# Antibody Fv variants against Staphylococcus aureus MW0995

The target was the UPF0358 protein MW0995 from Staphylococcus aureus.

Target sequence: MAKQATMKNAALKQLTKDADEILHLIKVQLDNLTLPSCPLYEEVLDTQMFGLQKEVDFAVKLGLVDREDGKQIMLRLEKELSKLHEAFTLV

Starting Fv, numbered sequentially along each chain: VH: QVQLQQWGAGLLKPSETLSLTCAVYGGRSFKVVYSWIRQPPGKGLEWIGEIMMFGSTKYNPSLKSRVTMSVDTSKNQFSLKVSSVTAADTAVYFCARGGFLTVSLTVWGKGTTVTVSS VL: QSVLTQPPSASGTPGQRVSISCSGSSSNIGRRYVWWYQQLPGTAPKLLIFFNNNRPSGVPDRFSGSKSGTSASLAISGLRSEDEADYYCAAYDSSLKAWVFGTGTKVTVL

This is the structural model for those sequences.
């Protein structure tokens, strides 16, 4: 019981930390909109989002993170991506 | 090559809920936006809203929150519901996929004709 | 009332140049890029121009876009019969918090 609860807390904390690193990449782009159209940035972001999704899926399959908490981690990043998407429409 | 296939009920009575589905073929990406656009007979295009892979949505405020979009990531499908339909909701409904950086609707479904009887 | 206004029709003979205006405001075209979509009869729209003046692969260079102030323009040079279609401008509107399409222009080739 105590070891399982400790592992669940550690898993969620680590996933949140990994998500925050990706979030930082998104926010740097938001602060530097004079650097649009970087295909390498898009591929790096897509690869990191895919990697995080695989980490979340693994943690959910092991029962360390429930499905809804895993979804919220990904959604938090996606909301920032939505802001960036809209910002690309500005001249 | 990405392709979109769409389906759903085409004939509705007033007050029913319109429900359409769009399936995405030719790859998965976290860097895309899926949209629904409608076109009443003989009229122009109206943006309904957009959804991203994990459920982040934006809706056209003019549709009075009658719209709900959802995504099924396991099936690579996204869906549109429009509640309490009237004859004004009669239109061809298109799903479309946009690039994240280009912010352009580059791939379109063929459209689903929805008729709401009066 | 439409946010992006286009002339309802435009026409020309083969080989001529046709221009289509899109009149907006400071909440859309004035601060945002403009897109153009072509809709052939009975088909879904197709992206024609993005970010004011860029053509996707496969779109001929006789299609060009421009923007000045709160208005945009699509030009079709060397008009061909296959260009007979409806054309829509599009932009994001900051006040409406929505994508808006223009009223549409039917191009007829005489």

All structures and binding effects described here were predicted by computation, not measured experimentally.

## Mutant 1

VH Ser56→Thr with VL Arg32→Ser was predicted to boost binding over the starting design. VH Thr56 kept the serine's backbone hydrogen bond and packing with target Glu78, adding a side-chain hydrogen bond to it and contact with target Lys79, plausibly helped by the extra methyl group. VL Ser32 lost the arginine's contacts with target Glu86 and Leu90 but hydrogen-bonded to the backbone of target Thr89. Neither change could be credited alone, and both entered the running best.

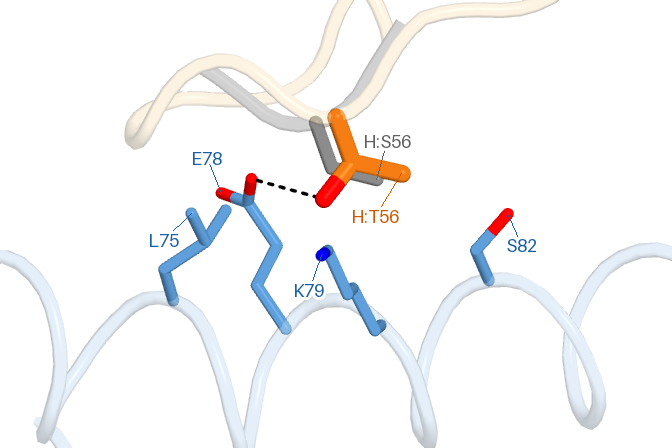
VH Ser56→Thr, with the old side chain gray, the new one orange, and target Leu75, Glu78, Lys79 and Ser82 blue. Each close-up shows one of several predicted models, with close polar atoms joined by dashes; the text counts only contacts that most of the models share.

## Mutant 2

Combining VH Thr56→Ser and VH Phe100→Leu left predicted binding about the same, so the running best stood. VH Ser56 held its hydrogen bonds to target Glu78 but lost target Lys79. VH Leu100 no longer reached target Leu84 and Phe88, yet stayed against target Leu81 and His85 and formed a backbone hydrogen bond to the latter.

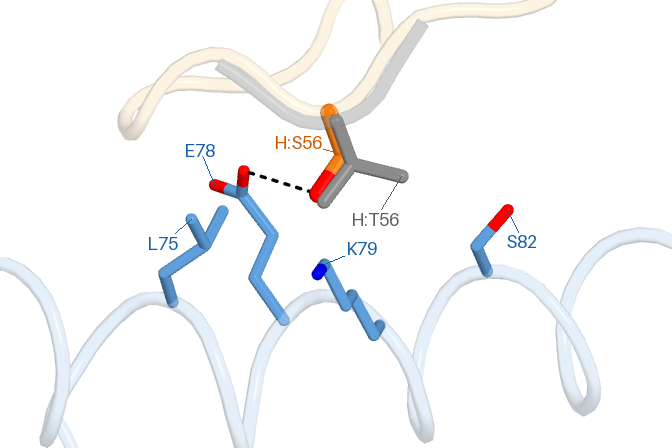
VH Thr56→Ser beside target Leu75, Glu78, Lys79 and Ser82.

## Mutant 3

VH Lys31→Arg and VH Glu50→Asn were together predicted to diminish binding and were dropped. The arginine moved the lysine's salt bridge from target Glu42 to Asp46, while VH Ser29 and the VH Phe30 backbone lost their hydrogen bonds to that aspartate. This rearrangement may have cost more than it gained. VH position 50 only grazed target His85 in either form, although an effect of removing its charge could not be excluded.

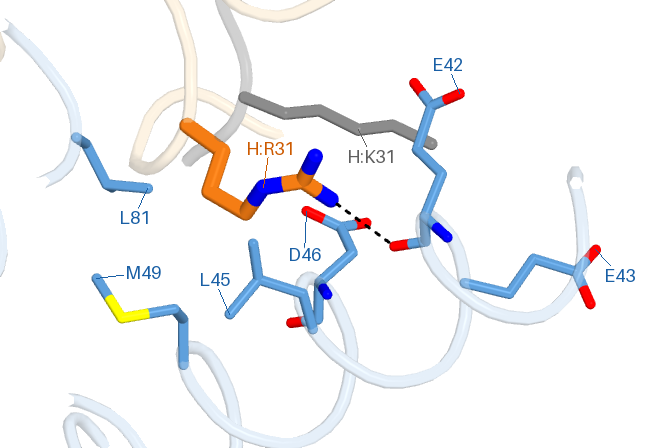
VH Lys31→Arg among target Glu42, Glu43, Leu45, Asp46 and Met49.

## Mutant 4

Pairing VH Phe30→Tyr with VL Lys97→Tyr diminished predicted binding, and neither change was kept. VH Tyr30 reproduced the phenylalanine's contacts with target Asp46, Met49, Phe50 and Gln53, whereas VL Tyr97 gave up a salt bridge to target Glu86. Either the lost charge pairing or a hydroxyl added near a largely nonpolar patch could have contributed.

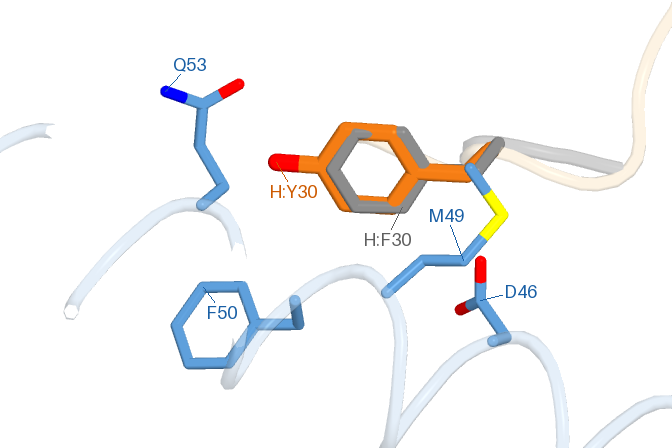
VH Phe30→Tyr with target Asp46, Met49, Phe50 and Gln53.

## Mutant 5

With VH Phe54→Tyr and VH Thr106→Asp, binding was predicted to stay essentially unchanged. VH Tyr54 still lay against target Met74, Leu75 and Glu78, and replaced packing on target Gln53 with a hydrogen bond, perhaps an even trade. VH position 106 made no lasting target contact before or after. The running best was retained.

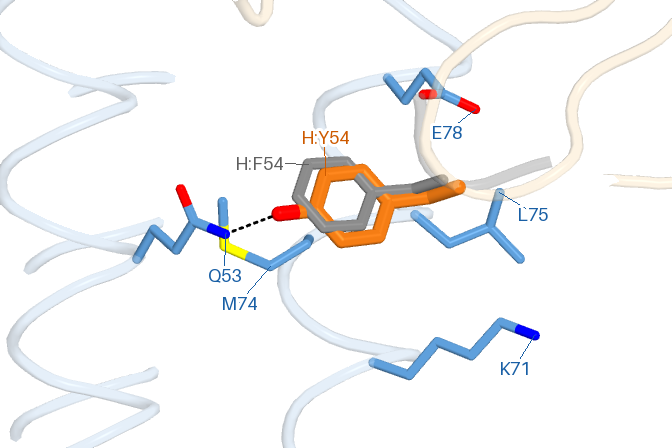
VH Phe54→Tyr near target Gln53, Met74, Leu75 and Glu78.

## Mutant 6

VH Gly99→Pro plus VL Tyr92→Arg had little effect on predicted binding and was not adopted. VL Arg92 turned the tyrosine's hydrogen bond with target Glu86 into a salt bridge, but VL Lys97 lost its own bridge to that glutamate, so one cation may simply have replaced another. VH position 99 stayed peripheral, brushing target Glu42 instead of His85.

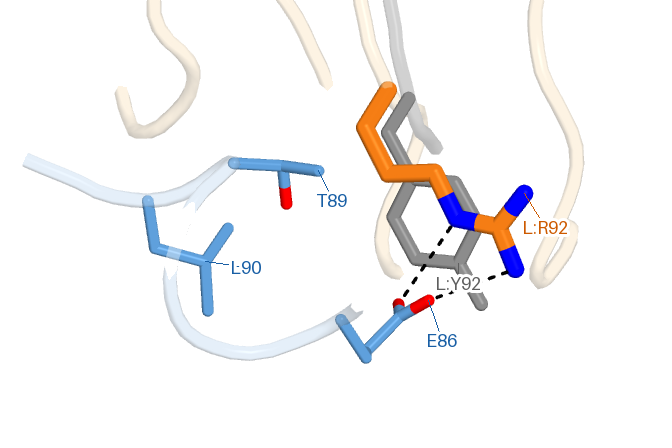
VL Tyr92→Arg beside target Glu86, Thr89 and Leu90.

## Mutant 7

The mutant carrying VH Phe54→Leu and VH Phe100→Leu was predicted to boost binding and became the running best. VH Leu54 kept target Met74 and Glu78 while releasing Gln53 and Leu75. VH Leu100 again traded target Leu84 and Phe88 for a backbone hydrogen bond to His85. Elsewhere, VH Lys31 gained a salt bridge to target Glu43, VH Met52 reached target Leu81, and VH Leu101 met target Tyr41.

Smaller hydrophobic side chains may have let the loops settle better. However, the same gains appeared in mutant 2 without a net benefit, suggesting that VH Leu54, the retained VH Thr56, or both made the difference.

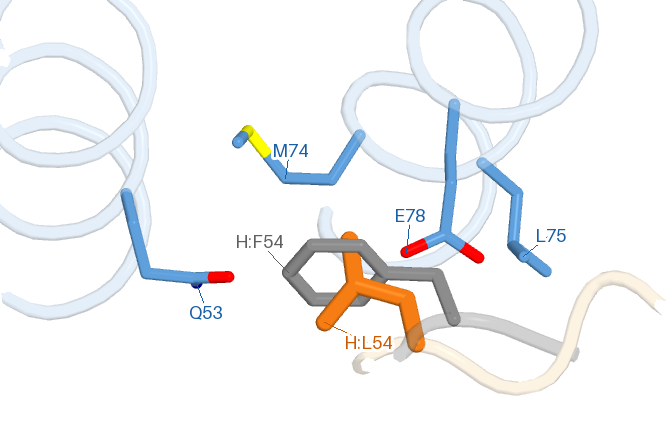
VH Phe54→Leu with target Gln53, Met74, Leu75 and Glu78.

## Mutant 8

Predicted binding held level after VH Val103→Gly and VL Ser94→Val, and the pair was set aside. The glycine removed packing against target His85 and Phe88, while VL Val94 rested on target Leu90, which the serine had hardly reached. The hydrophobic loss and gain may have offset each other.

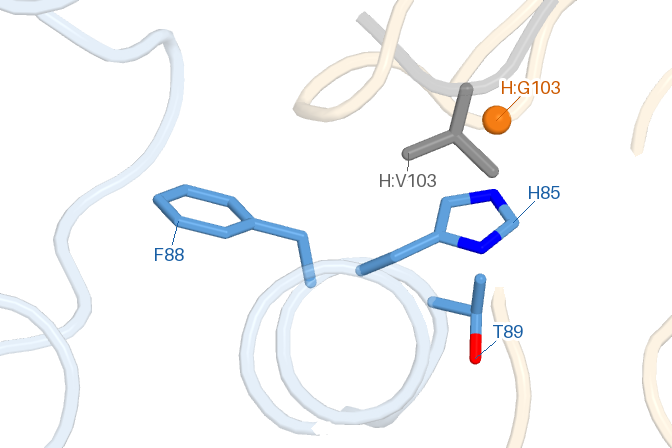
VH Val103→Gly near target His85, Phe88 and Thr89.

## Mutant 9

VH Glu50→Leu with VH Met52→His was predicted to diminish binding sharply and was discarded. In the running best, VH Met52 lay across target Glu78, Leu81 and Ser82, while VH Glu50 scarcely met target His85. The mutant could not be placed reliably on the target, so no new contacts could explain the result. A rigid, polar histidine may have fitted poorly in place of flexible methionine, or the leucine may have disturbed the antibody itself.

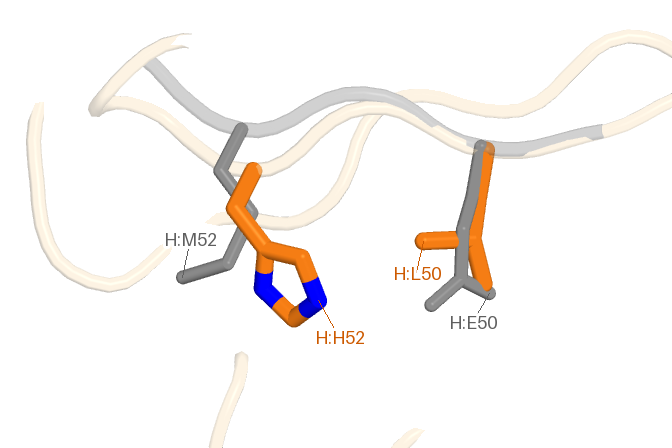
VH Met52→His and VH Glu50→Leu, with the old binder laid onto the new pose and no target residue close enough to draw.

## Mutant 10

Together, VH Arg28→Phe and VL Ser94→Val were predicted to boost binding slightly, and both joined the running best. VH Phe28 skimmed target Phe50, whereas the arginine had made no steady contact. As in mutant 8, VL Val94 packed against target Leu90 and VH Met53 gained target Phe50. Modest extra hydrophobic contact, this time with VH Val103 intact, may have accounted for the small advantage.

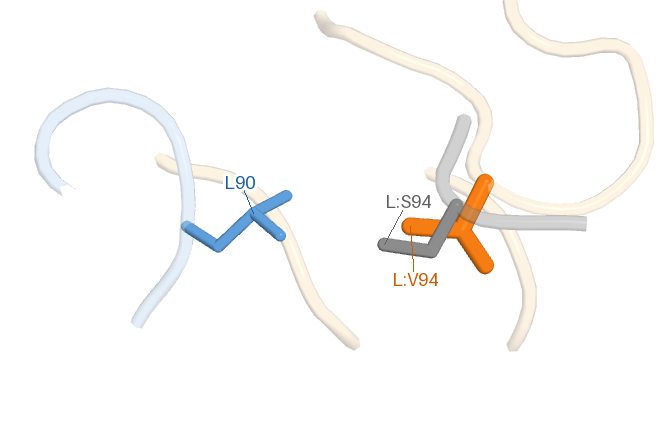
VL Ser94→Val beside target Leu90.

## Mutant 11

Introducing VH Ser29→Arg and VH Leu54→Arg made no appreciable difference to predicted binding. VH Arg29 replaced a hydrogen bond to target Asp46 with a salt bridge and touched target Phe50. VH Arg54 preserved packing with target Met74 and Glu78 and added a hydrogen bond to target Gln53. The cost of desolvating and ordering long charged side chains may have cancelled these gains. Neither change was carried forward.

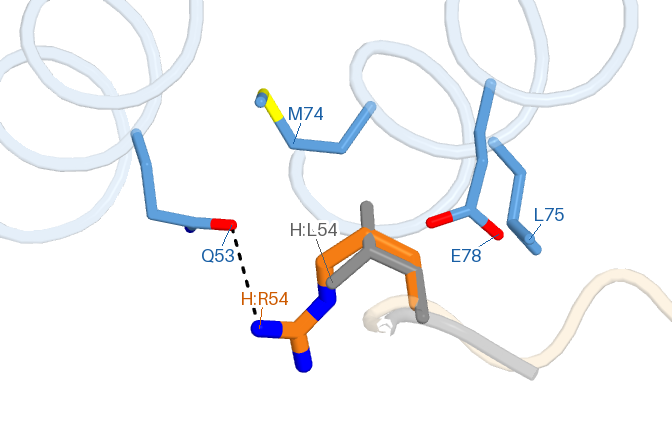
VH Leu54→Arg among target Gln53, Met74, Leu75 and Glu78.

## Mutant 12

VH Ser29→His and VH Val33→Leu were predicted to leave binding much as it was, and the running best stood. VH His29 maintained a hydrogen bond to target Asp46 and added packing there, while VH Leu33 contacted target His85 as the valine had. The larger residues appeared to fill the same roles as their predecessors.

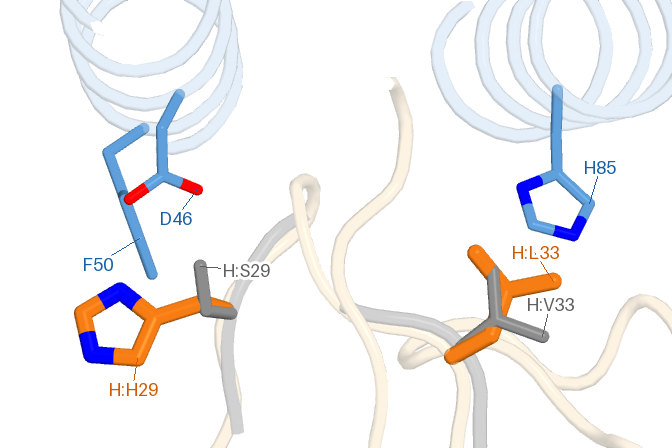
VH Ser29→His and VH Val33→Leu with target Asp46, Phe50 and His85.

## Mutant 13

The combination of VH Lys31→Glu and VH Leu100→Pro was predicted to diminish binding and was not kept. Although VH Glu31 made new contacts, it forfeited the salt bridge to target Glu43 and brought negative charge close to target Glu42. VH Pro100 lost the leucine's packing with target Leu81 and His85 and its backbone hydrogen bond to the latter. Charge repulsion and proline's constrained backbone, which lacks an amide hydrogen, were both plausible causes.

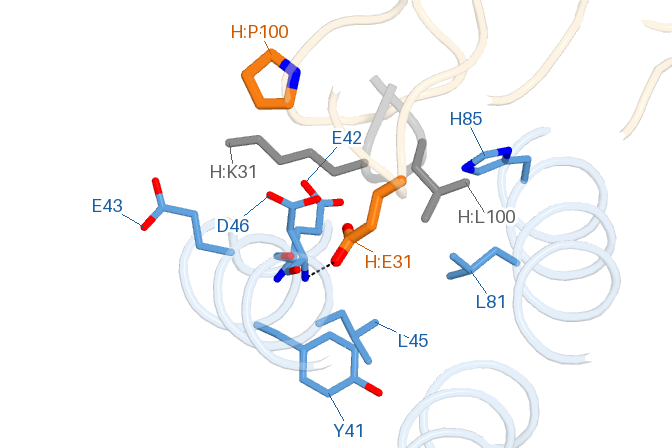
VH Lys31→Glu and VH Leu100→Pro near target Glu42, Glu43, Asp46, Leu81 and His85.

## Mutant 14

When VH Leu54→Gln accompanied VL Ser32→Trp, predicted binding was greatly diminished, leaving the running best in place. Previously, VH Leu54 had covered target Met74 and Glu78, and VL Ser32 had lightly touched target Thr89, Leu90 and Val91. No trustworthy model of the mutant complex emerged, so the cause remained uncertain. Glutamine may have weakened the nonpolar contact, or the bulky tryptophan may have crowded the target's C-terminus.

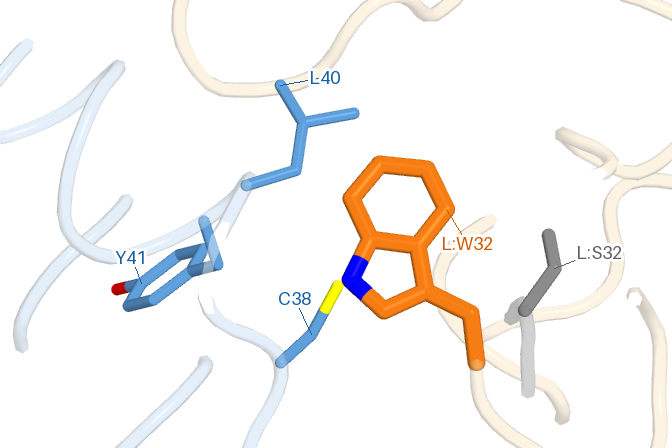
VL Ser32→Trp, with the old binder laid onto the new pose, near target Cys38, Leu40 and Tyr41.

## Mutant 15

VH Phe30→Trp alongside VH Lys31→Arg was predicted to diminish binding, and both changes were rejected. VH Trp30 kept target Asp46 and Met49 but left Phe50 for Met74 and Glu78, and VH Met53 also lost target Phe50. VH Arg31 retained the salt bridge to target Glu43 and added another to Glu42, which lost its hydrogen bond with the VH Leu101 backbone. Uncovering target Phe50 may have hurt, though the arginine, shared with mutant 3, was also suspect.

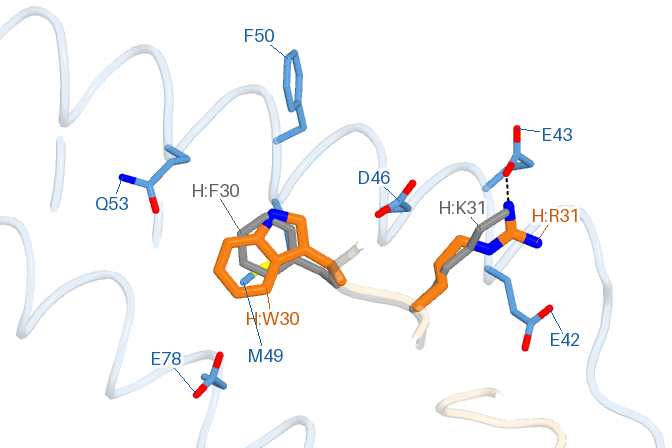
VH Phe30→Trp and VH Lys31→Arg among target Glu42, Glu43, Asp46, Met49, Phe50 and Glu78.

## Best design and target preferences

Mutant 10 was the best overall and was predicted to bind far better than the starting design. It carried VH Arg28→Phe, Phe54→Leu, Ser56→Thr and Phe100→Leu, together with VL Arg32→Ser and Ser94→Val.

Final sequence: VH: QVQLQQWGAGLLKPSETLSLTCAVYGGFSFKVVYSWIRQPPGKGLEWIGEIMMLGTTKYNPSLKSRVTMSVDTSKNQFSLKVSSVTAADTAVYFCARGGLLTVSLTVWGKGTTVTVSS VL: QSVLTQPPSASGTPGQRVSISCSGSSSNIGRSYVWWYQQLPGTAPKLLIFFNNNRPSGVPDRFSGSKSGTSASLAISGLRSEDEADYYCAAYDVSLKAWVFGTGTKVTVL

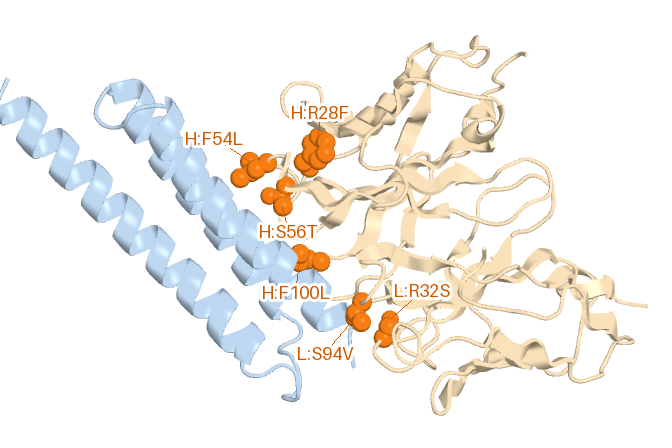
The whole final complex, with the target pale blue, the binder pale orange, and side chains that differ from the start as orange spheres.

The predictions favored polar partners for the target's acidic helical surface, surrounded by hydrophobic packing. In the confidently modelled final interface, VH Lys31 paired with target Glu43, and VH Lys58 with target Glu86. VH Ser29 and the VH Phe30 backbone held target Asp46, while the backbone of VH residues 53–56 and the VH Thr56 hydroxyl held target Glu78.

The favored nonpolar side chains were VH Phe30 against target Met49 and Phe50, and medium-sized VH Met52, Leu54, Leu100 and Leu101 along the target helix from Met74 to Phe88. At the target's C-terminus, VL Arg31 and Tyr33 supplied backbone hydrogen bonds, VL Trp35, Tyr92 and Trp99 surrounded target Thr89, and VL Val94 met target Leu90, with a small residue at VL position 32.

VH positions 29 and 33 tolerated larger residues, but new salt bridges did not reliably help. Because changes came in pairs, individual liabilities remained inferences. The predictions disfavored mutants that replaced VH Lys31, enlarged VH Phe30, put proline at VH position 100 or tyrosine at VL position 97, or combined VH Leu50 with VH His52 or VH Gln54 with VL Trp32.